An antibody Fv against ribosomal protein uL6m

A lysine, flanked by a leucine and a proline, stood out in this site on the large ribosomal subunit protein uL6m from Marchantia polymorpha. Lysine offers a binder both a charged tip and a greasy stem. Every structure and every change in binding described here was computed, not measured.

The target sequence was: MEAKFFCFLEIIGVGYKASTNAQGSILYLKLGFSHEIRLQVTPSVRVFCLKPNLICCTGMDHQKVTQFAAIVKSCKPPEVYKGKGIQYRNEIIHKKQGKKK

The starting Fv was: VH: EVQLVQSGAEVKKPGSSVKVSCKASGNTFELYFISWVRQAPGQGLEWMGEIIPILGITYYAQKFQGRVTITADESTSTAYMELSSLRSEDTAVYYCARDGQGSSWTLDYWGQGTLVTVSS VL: NFMLTQPHSVSESPGKTVTISCTRSSGSIEDDDVQWYQQRPGSAPTTVIYRNNQRPSGVPDRFSGSIDSSSNSASLTISGLKTEDEADYYCQSYDSNVNVTVFGGGTKLTVL

Here is the predicted structure of the unmutated complex.
């Protein structure tokens, strides 16, 4: 079995979800904006929505996989108070403690 | 094309266990969840649970929590559903089903079904 | 989690149009996409609608799906009914808050 690189992203937030078209060439993200975000999947990267809130990016090129995953995360980075947004599966979010803003 | 081929029909006594297999063809077995859905005679579809093989994550319907165990063997592209403490009301056709790319919650591929009959 | 409620049965004549409803008990029908499956006797289900209103390849365009926020429901509409459409139909959603699949109770369609 050829080695592949995998990057897992979690979407945190009520009503936030991801899906792809049948070919897996477009990633759709519902992230609480007025419009659905649509991302063209990079050549040589495969994207799987394992669950509506769990995305896997994979491929043979580590840099391409991590680059696409970063683009996805940048669509809604985790907020510091509630942690809502897109995070890497093993990412630790340093939530602030203190006065409300 | 993805095909899901299930193990054959079984007759079981109350209190025993059954383990149904579901072998998937095609690439990247580990990246698709496999769901188990049963259907008692004359009844509707009942979701039992699922597994995401690459992560080993399982989700179970509350009704079956504690009686069902879903596993997967990536090397053979096979998922398993084991139901313990069988009762007569567990008599049903048991299906495995897999999602298709692009509709991560749609069950696009279904096995042929495995009849499990529980009788004394 | 929420429940999906379907009528137990519906019937209609060949060539006519039938609509099968699927009402969501809590939360909004807009929150989670609705799928529809057709199941003929002795066979596994097959998908006829996904993502509320999309048809898989090979499904005739006389099958259509919709959702209605005011009634908190989804509908499967089959026009130009044929006798081969006689089957059980199930709606389904995925509740991502608790990671469960929810099926409706099923609707038996009789074509008379």
């Amino acid at each position: 079995m050829e080695a592949k690189f995998f990057c897992f992203l979690e979407i945190i937030g009520v009503g936030y979800k991801a899906s792809t078209n049948a070919q897996g060439s477009i990633l759709y993200l519902k992230l609480g904006f007025s419009h659905e975000i649509r991302l063209q999947v990079t050549p040589s990267v495969r994207v799987f929505c394992l669950k509506p809130n769990l995305i896997c990016c994979t491929g043979m090129d580590h840099q391409k996989v991590t680059q696409f995953a970063a683009i996805v995360k940048s669509c809604k980075p985790p907020e510091v108070y509630k942690g809502k947004g897109i995070q890497y599966r093993n990412e630790i979010i340093h939530k602030k403690q203190g006065k409300k803003k | 094309e993805v095909q899901l081929v299930q193990s054959g029909a079984e007759v079981k006594k109350p209190g025993s266990s059954v383990k149904v297999s579901c072998k998937a063809s095609g690439n990247t077995f580990e990246l698709y969840f496999i769901s188990w859905v049963r259907q008692a005679p004359g009844q509707g579809l009942e979701w039992m649970g699922e597994i995401i093989p690459i992560l080993g994550i399982t989700y179970y319907a509350q009704k079956f929590q504690g009686r069902v165990t879903i596993t997967a063997d990536e090397s053979t592209s096979t998922a398993y559903m084991e139901l313990s403490s069988l009762r007569s009301e567990d008599t049903a056709v048991y299906y495995c089903a897999r999602d298709g790319q692009g509709s991560s919650w749609t069950l696009d591929y279904w096995g042929q079904g495995t009849l499990v009959t529980v009788s004394s | 989690n929420f429940m999906l409620t379907q009528p137990h049965s519906v019937s209609e004549s060949p060539g006519k149009t039938v609509t099968i409803s699927c009402t969501r008990s809590s939360g909004s029908i807009e929150d989670d996409d609705v799928q529809w499956y057709q199941q003929r006797p002795g066979s596994a289900p097959t998908t006829v609608i996904y993502r509320n209103n999309q048809r898989p390849s090979g499904v005739p365009d006389r099958f259509s799906g919709s959702i209605d926020s005011s009634s908190n429901s989804a509908s499967l509409t089959i026009s130009g009914l044929k006798t081969e459409d006689e089957a059980d139909y199930y709606c389904q959603s995925y509740d991502s808050n608790v990671n469960v699949t929810v099926f409706g109770g099923g609707t038996k369609l009789t074509v008379l």

Numbering ran sequentially along each chain, not by an antibody scheme. Binder residues are marked heavy or light, and all others belong to the target.

At the start, that lysine, Lys51, formed a salt bridge with heavy Glu50 and a hydrogen bond with light Tyr94. Heavy Leu31, heavy Ile54 and heavy Leu55 covered a patch made of Phe6, Phe8 and Phe48. Each mutant was built on, and compared with, the best design so far, the incumbent.

The first mutant was heavy I57L/G100S. Heavy Ile57, in CDR-H2, had rested on Arg89, while heavy Gly100, in CDR-H3, had no lasting contact. The pair was predicted to bind far better and became the incumbent. The leucine only grazed Arg89 and the serine found no steady partner, but heavy Glu30 gained Phe6 and a salt bridge to Lys4, and heavy Leu31 reached Leu50. The benefit may have been indirect, through how the loops sat.

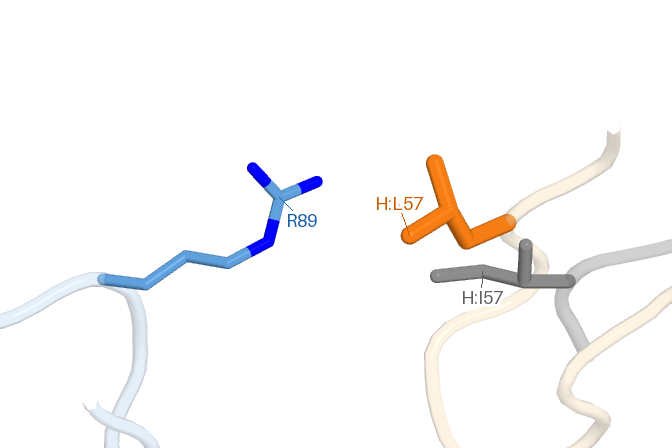
Heavy I57L beside Arg89, with the old side chain gray, the new one orange and the target blue. These views use one predicted model apiece and draw its polar contacts as dashes; some don't hold up in repeat predictions, and the text doesn't count them.

Next came heavy L31I/Q101S/W105S. Heavy Leu31, in CDR-H1, had nestled among Phe6, Phe8, Phe48, Leu50 and Cys56; in CDR-H3, the glutamine had brushed Phe48 and the tryptophan had covered Lys51 and Pro52. This mutant scored below the incumbent. In a shifted pose, heavy Ile31 kept only Phe6 and Phe48, heavy Ser101 met Phe48, and heavy Ser105 scarcely reached Lys51 and Pro52. Thinner hydrophobic packing was a plausible cause.

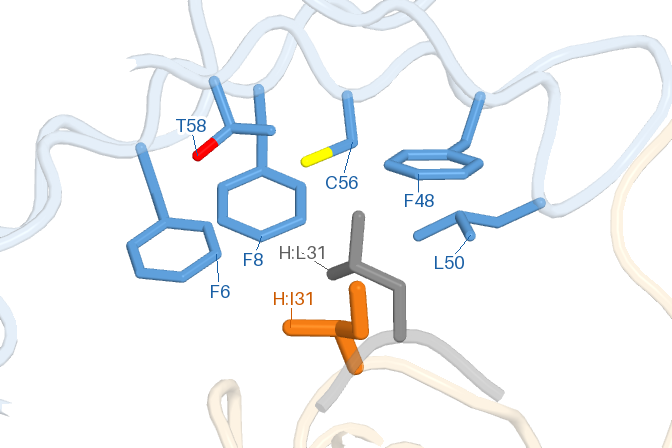
Heavy L31I among Phe6, Phe8, Phe48, Leu50 and Cys56.

Heavy L31F/L55I with light Y94W changed that same leucine, another lying against Phe8 and Asn90, and the CDR-L3 tyrosine on Lys51 and Pro52. It was expected to be a far weaker binder. Heavy Phe31 reached Thr58 but lost Phe8 and Leu50, heavy Ile55 traded Asn90 for Ile92, and light Trp94 kept the tyrosine's partners. The larger rings may have fitted less well, though no substitution could be blamed alone.

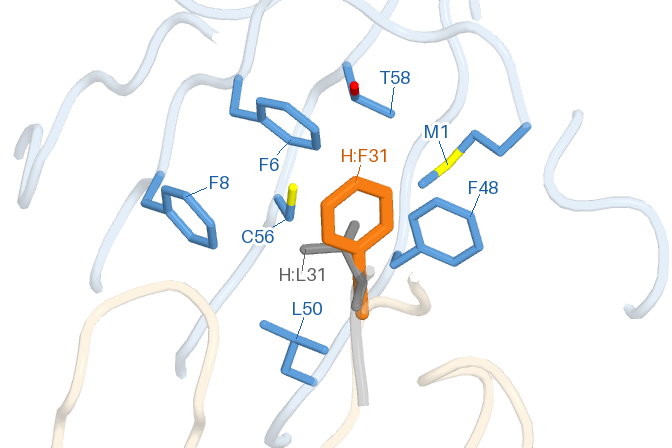
Heavy L31F with Phe6, Phe8, Phe48, Cys56 and Thr58.

Heavy L31F was then paired with light N97L, which replaced a CDR-L3 asparagine touching Val14. The combination was predicted to impair binding greatly. The pose moved, light Leu97 held no steady contact, and the phenylalanine again missed Phe8 and Leu50. The repetition suggested that a rigid ring suited this patch less than leucine did.

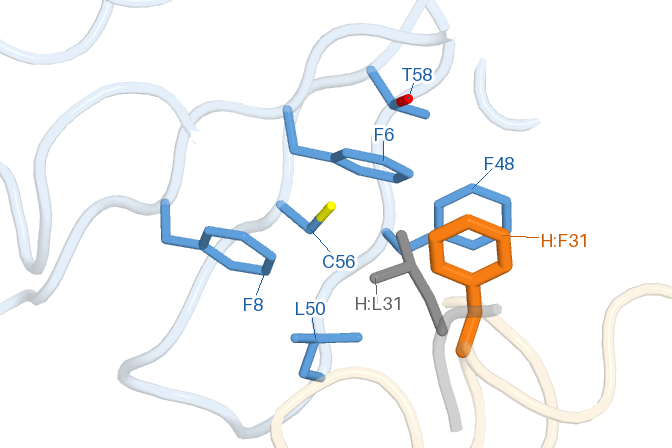
Heavy L31F against Phe6, Phe8, Phe48 and Leu50.

Heavy E30H/E50Y/I54F replaced the glutamates paired with Lys4 and Lys51, along with a CDR-H2 isoleucine contacting Phe6, Phe8, Ile92 and His94. It scored far below the incumbent. No reliable binding arrangement emerged, so there were no new contacts to read. Lost charge pairing and crowding by larger rings were both possible.

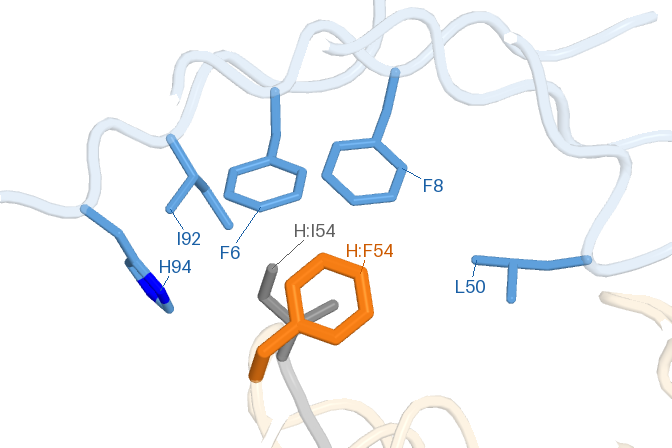
Heavy I54F, laid onto the incumbent's pose, near Phe6, Phe8, Ile92 and His94.

In heavy F29K/L31I/S103Y, the outgoing phenylalanine had leaned on Phe48, the leucine had occupied the aromatic patch, and the serine had skimmed Thr20, Cys49 and Leu50. The mutant was predicted to bind far worse and could not be placed with confidence. A charge beside a hydrophobic surface, or extra bulk in CDR-H3, might have been responsible.

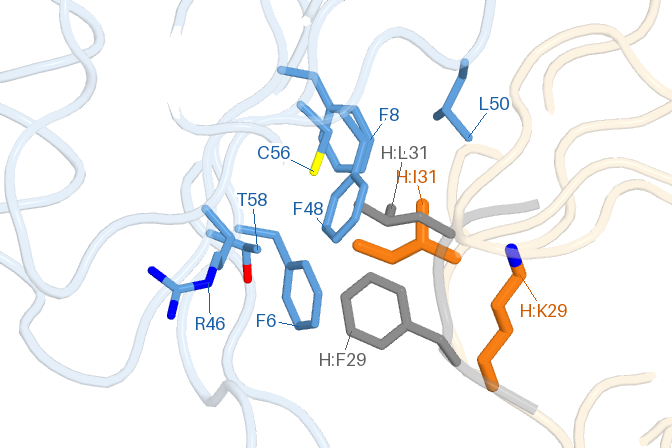
Heavy F29K/L31I with Phe6, Phe8, Arg46 and Phe48.

Heavy E30T/W105T with light Y94F altered the glutamate touching Lys4, Phe6 and His94, and both aromatics on Lys51 and Pro52. It was expected to be a weaker binder. Heavy Thr30 merely brushed His94, heavy Thr105 kept only Pro52, and light Phe94 packed as the tyrosine had. The lost contacts pointed tentatively to the heavy substitutions.

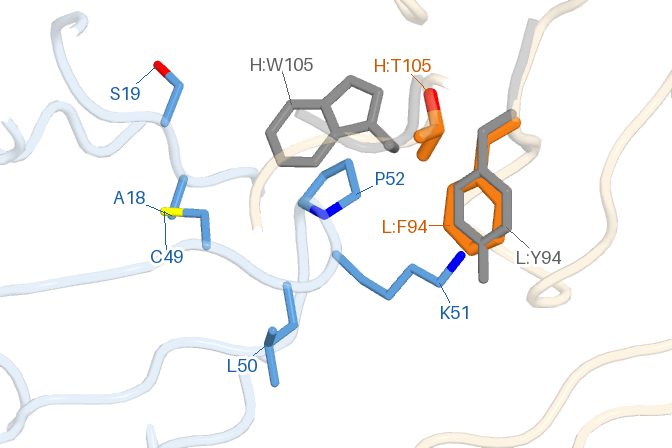
Heavy W105T and light Y94F around Lys51 and Pro52.

Heavy L31T/G102Y exchanged the leucine on the aromatic patch and a CDR-H3 glycine lying lightly against Phe48, Cys49 and Leu50. It scored far below the incumbent, with no trustworthy pose. Threonine offered less hydrophobic surface, and tyrosine may have lacked room where glycine approached the target strand.

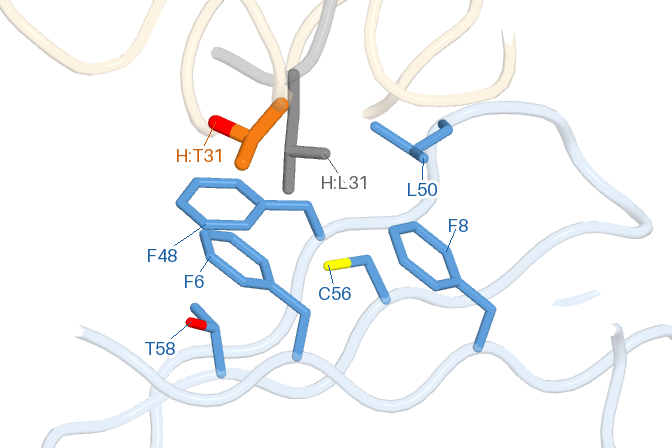
Heavy L31T facing Phe6, Phe8, Phe48 and Leu50.

Heavy W105S with light S96T removed the indole from Lys51 and Pro52 and enlarged a CDR-L3 serine that touched Pro52 and made a backbone hydrogen bond to Asn53. This was predicted to improve binding, and both substitutions were carried forward. Heavy Ser105 hydrogen-bonded to Lys51, while light Thr96 kept the Asn53 bond and added packing there. The pose shifted, bringing heavy Phe33 onto Leu50 and Leu54, and heavy Ile52 onto Leu50. That packing perhaps outweighed the contacts lost by heavy Phe29 and heavy Glu30, including the Lys4 salt bridge.

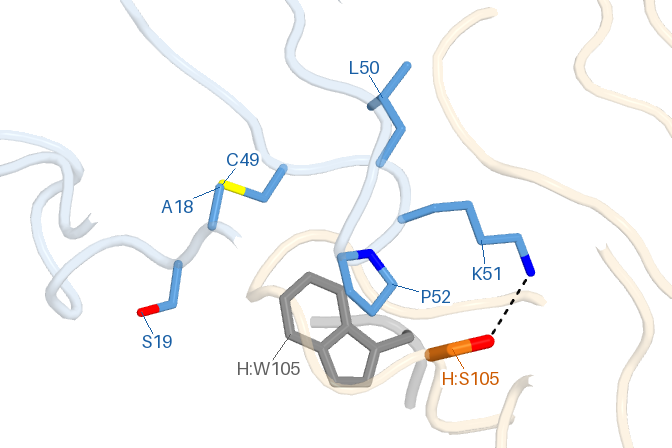
Heavy W105S near Ser19, Cys49, Lys51 and Pro52.

Heavy I52L/D99V/S105W changed the CDR-H2 isoleucine on Leu50, a CDR-H3 aspartate salt-bridged to Lys51, and the serine bonded to that lysine. It scored above the incumbent and replaced it. Heavy Leu52 stayed on Leu50, and heavy Val99 only grazed Lys51. The returning tryptophan spread across Ala18, Ser19, Cys49, Lys51 and Pro52 and hydrogen-bonded to the Cys49 backbone. Its broad face may have repaid the lost salt bridge, although the substitutions were not separated.

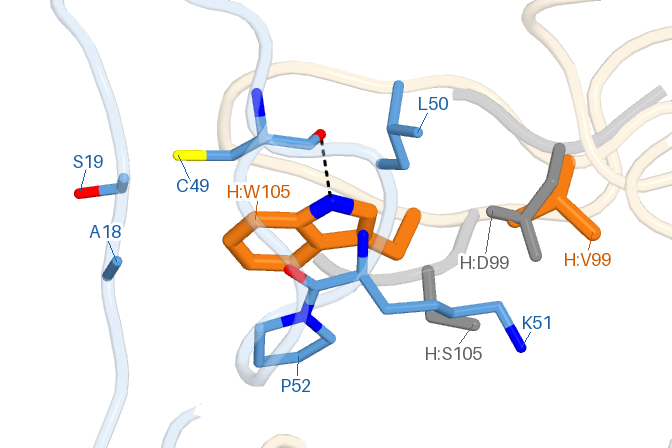
Heavy D99V/S105W with Ala18, Ser19, Cys49, Lys51 and Pro52.

Heavy L31I/V99D involved a leucine now resting on Phe6 alone and the valine at the edge of Lys51. The mutant was predicted to bind worse. Isoleucine kept Phe6 and aspartate restored the salt bridge, but heavy Trp105 lost Ala18 and its bond to Cys49 while gaining Leu50. With heavy Glu50 already pairing with Lys51, another carboxylate may not have covered the cost of shedding its water.

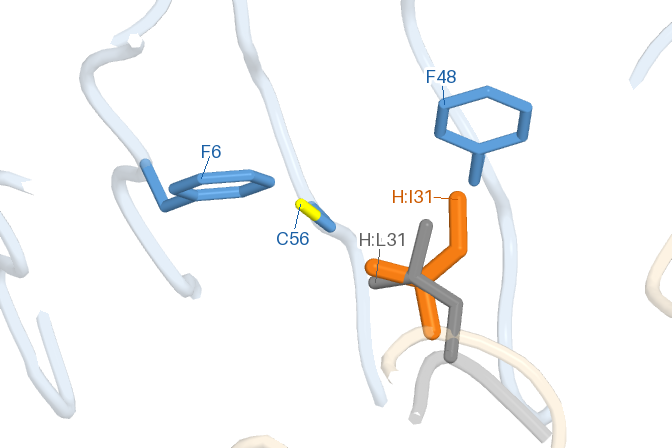
Heavy L31I beside Phe6, Phe48 and Cys56.

Heavy L52I/S100G changed neighbours of Leu50, which the leucine had pressed against and the serine had just reached. It was expected to be a far weaker binder. Isoleucine still met Leu50 and glycine made no stable contact, but heavy Gln101 left Phe48 and Leu50, and heavy Leu55 left Ile92. A more flexible CDR-H3, or branching nearer the backbone in CDR-H2, could have unsettled the surrounding packing.

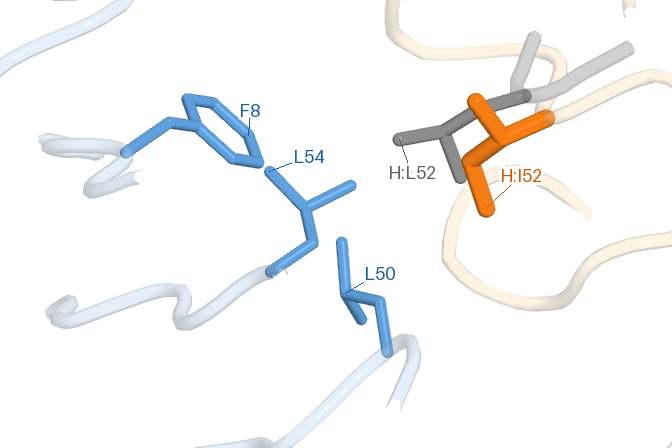
Heavy L52I with Phe8, Leu50 and Leu54.

Heavy L55F/Y59E, both in CDR-H2, replaced a leucine spanning Phe8, Asn90 and Ile92 and a tyrosine by then without a steady partner. It scored far below the incumbent. The phenylalanine kept Asn90 and Ile92, but both it and heavy Ile54 lost Phe8, and the glutamate engaged nothing consistently. Uncovering Phe8 seemed a likely cost, though the added charge could also have mattered.

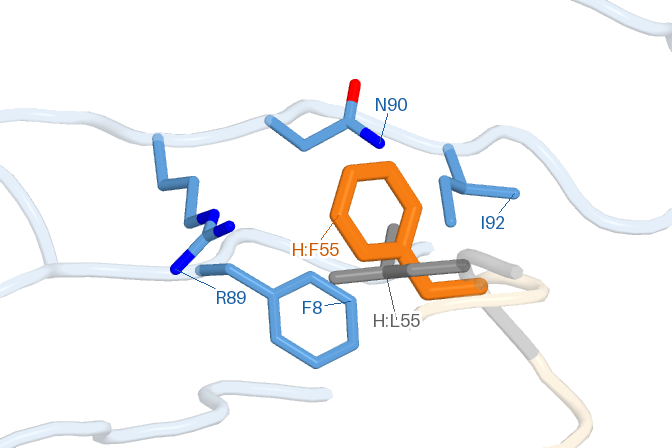
Heavy L55F among Phe8, Arg89, Asn90 and Ile92.

Heavy F33Y/L52H altered the CDR-H1 ring on Leu50, Lys51 and Leu54 and the leucine that shared Leu50. The pair was predicted to impair binding severely, and its placement was uncertain. Both substitutions brought polar groups to a largely hydrophobic contact, where they may have lacked hydrogen-bond partners.

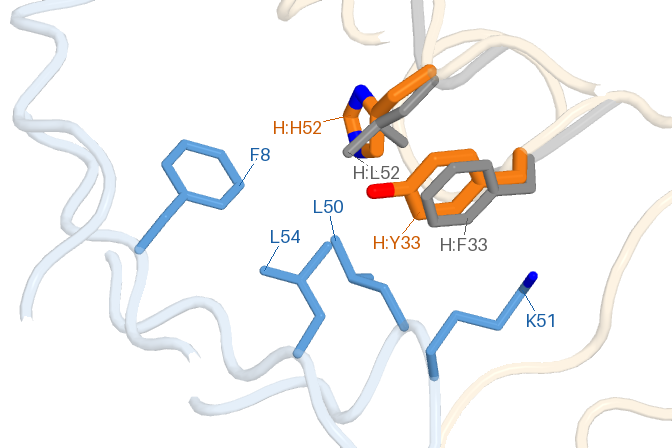
Heavy F33Y/L52H, laid onto the incumbent's pose, near Leu50, Lys51 and Leu54.

Heavy L31M with light D31L/Y94H changed residues touching Phe6, Val14 and Lys51, respectively. This mutant was predicted to bind far worse. Each replacement kept its partner, and methionine added Cys56, so the local contacts explained little. Elsewhere, heavy Trp105 lost Ala18, Ser19 and its bond to Cys49, hinting at an indirect cost.

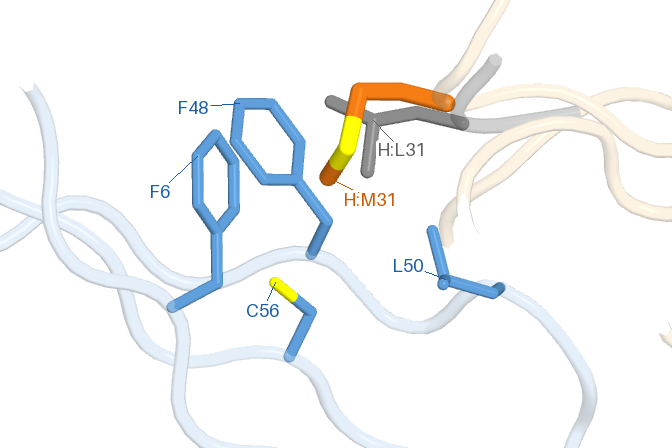
Heavy L31M beside Phe6, Phe48, Leu50 and Cys56.

Heavy Q101S/W105S with light N97S put serines in place of the glutamine on Phe48 and Leu50, the broadly packed tryptophan, and an asparagine skimming Val14. It scored below the incumbent. Heavy Ser101 kept Phe48 and made a backbone hydrogen bond with Cys49, heavy Ser105 hardly reached Pro52, and light Ser97 had no lasting contact. The new bond and some added light-chain contacts apparently fell short of replacing the lost packing.

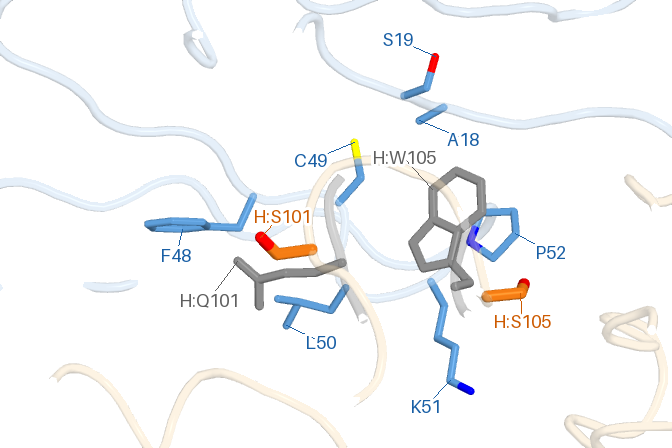
Heavy Q101S/W105S with Ala18, Ser19, Phe48, Cys49 and Pro52.

Heavy L52I with light Y94W replaced the leucine on Leu50 and the tyrosine on Lys51. It was expected to be a much weaker binder. The pose shifted, and although light Trp94 covered Lys51 and Pro52, heavy Ile52 made only glancing contact with Leu50 and Leu54. Heavy Phe33 lost Leu54 and heavy Gln101 lost Leu50, so either change of shape may have loosened the hydrophobic centre.

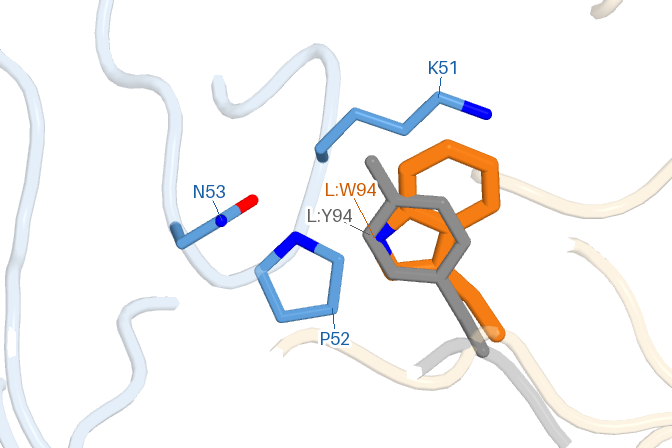
Light Y94W next to Lys51, Pro52 and Asn53.

Heavy L31M/F33R/L52V changed the leucine on Phe6, the ring on Leu50, Lys51 and Leu54, and the leucine on Leu50. It scored far below the incumbent and yielded no dependable pose. Arginine would have put positive charge near Lys51, and valine may have been too short to cover Leu50.

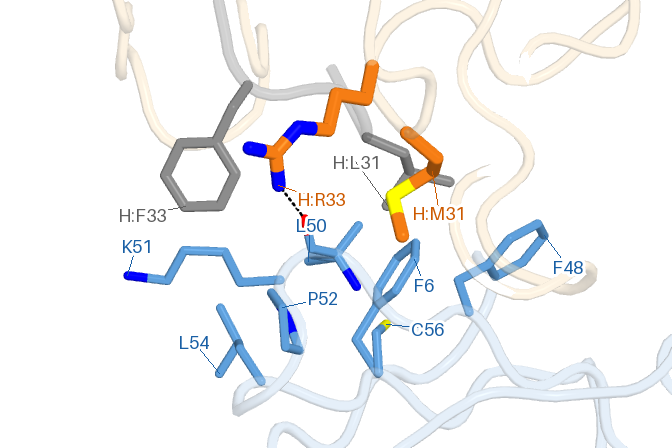
Heavy L31M/F33R with Phe6, Leu50, Lys51 and Leu54.

The best design overall was therefore the tenth mutant, which differed from the start by heavy I52L/I57L/D99V/G100S and light S96T. It was predicted to bind far better than the start, and its interface was modelled with confidence.

Its sequence was: VH: EVQLVQSGAEVKKPGSSVKVSCKASGNTFELYFISWVRQAPGQGLEWMGEILPILGLTYYAQKFQGRVTITADESTSTAYMELSSLRSEDTAVYYCARVSQGSSWTLDYWGQGTLVTVSS VL: NFMLTQPHSVSESPGKTVTISCTRSSGSIEDDDVQWYQQRPGSAPTTVIYRNNQRPSGVPDRFSGSIDSSSNSASLTISGLKTEDEADYYCQSYDTNVNVTVFGGGTKLTVL

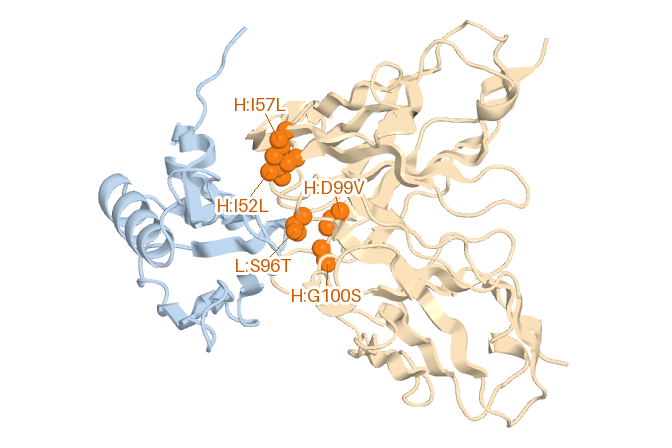
The whole final complex, with the target pale blue, the binder pale orange and side chains that differ from the start as orange spheres.

Taken together, the predictions favored closely fitted hydrophobic side chains over the target's strands. Heavy Phe33 and heavy Leu52 covered Leu50, while heavy Leu31, heavy Ile54 and heavy Leu55 supplied aliphatic cover for the Phe6 and Phe8 patch, with heavy Leu57 against Arg89. Around Lys51 they favored an acid at heavy Glu50, aromatic packing from light Tyr94 and heavy Trp105, and a neutral heavy Val99, although serine at heavy 105 also appeared in an improved mutant. The preferred CDR-H3 kept heavy Ser100, heavy Gln101 on Phe48 and Leu50, and heavy Gly102 bonded backbone to backbone with Thr20 and Cys49. Light Asp33 paired with Lys17, and light Thr96 and light Asn99 held Asn53.

The predictions went against mutants that reshaped heavy Leu31 or heavy Leu52, made heavy Phe33 polar or charged, put rings at heavy 54, 55 or 102, or replaced light Tyr94. Because substitutions always came in groups, these preferences remained inferences. Across the series, preserving the shared hydrophobic packing appeared to matter more to predicted binding than adding a salt bridge.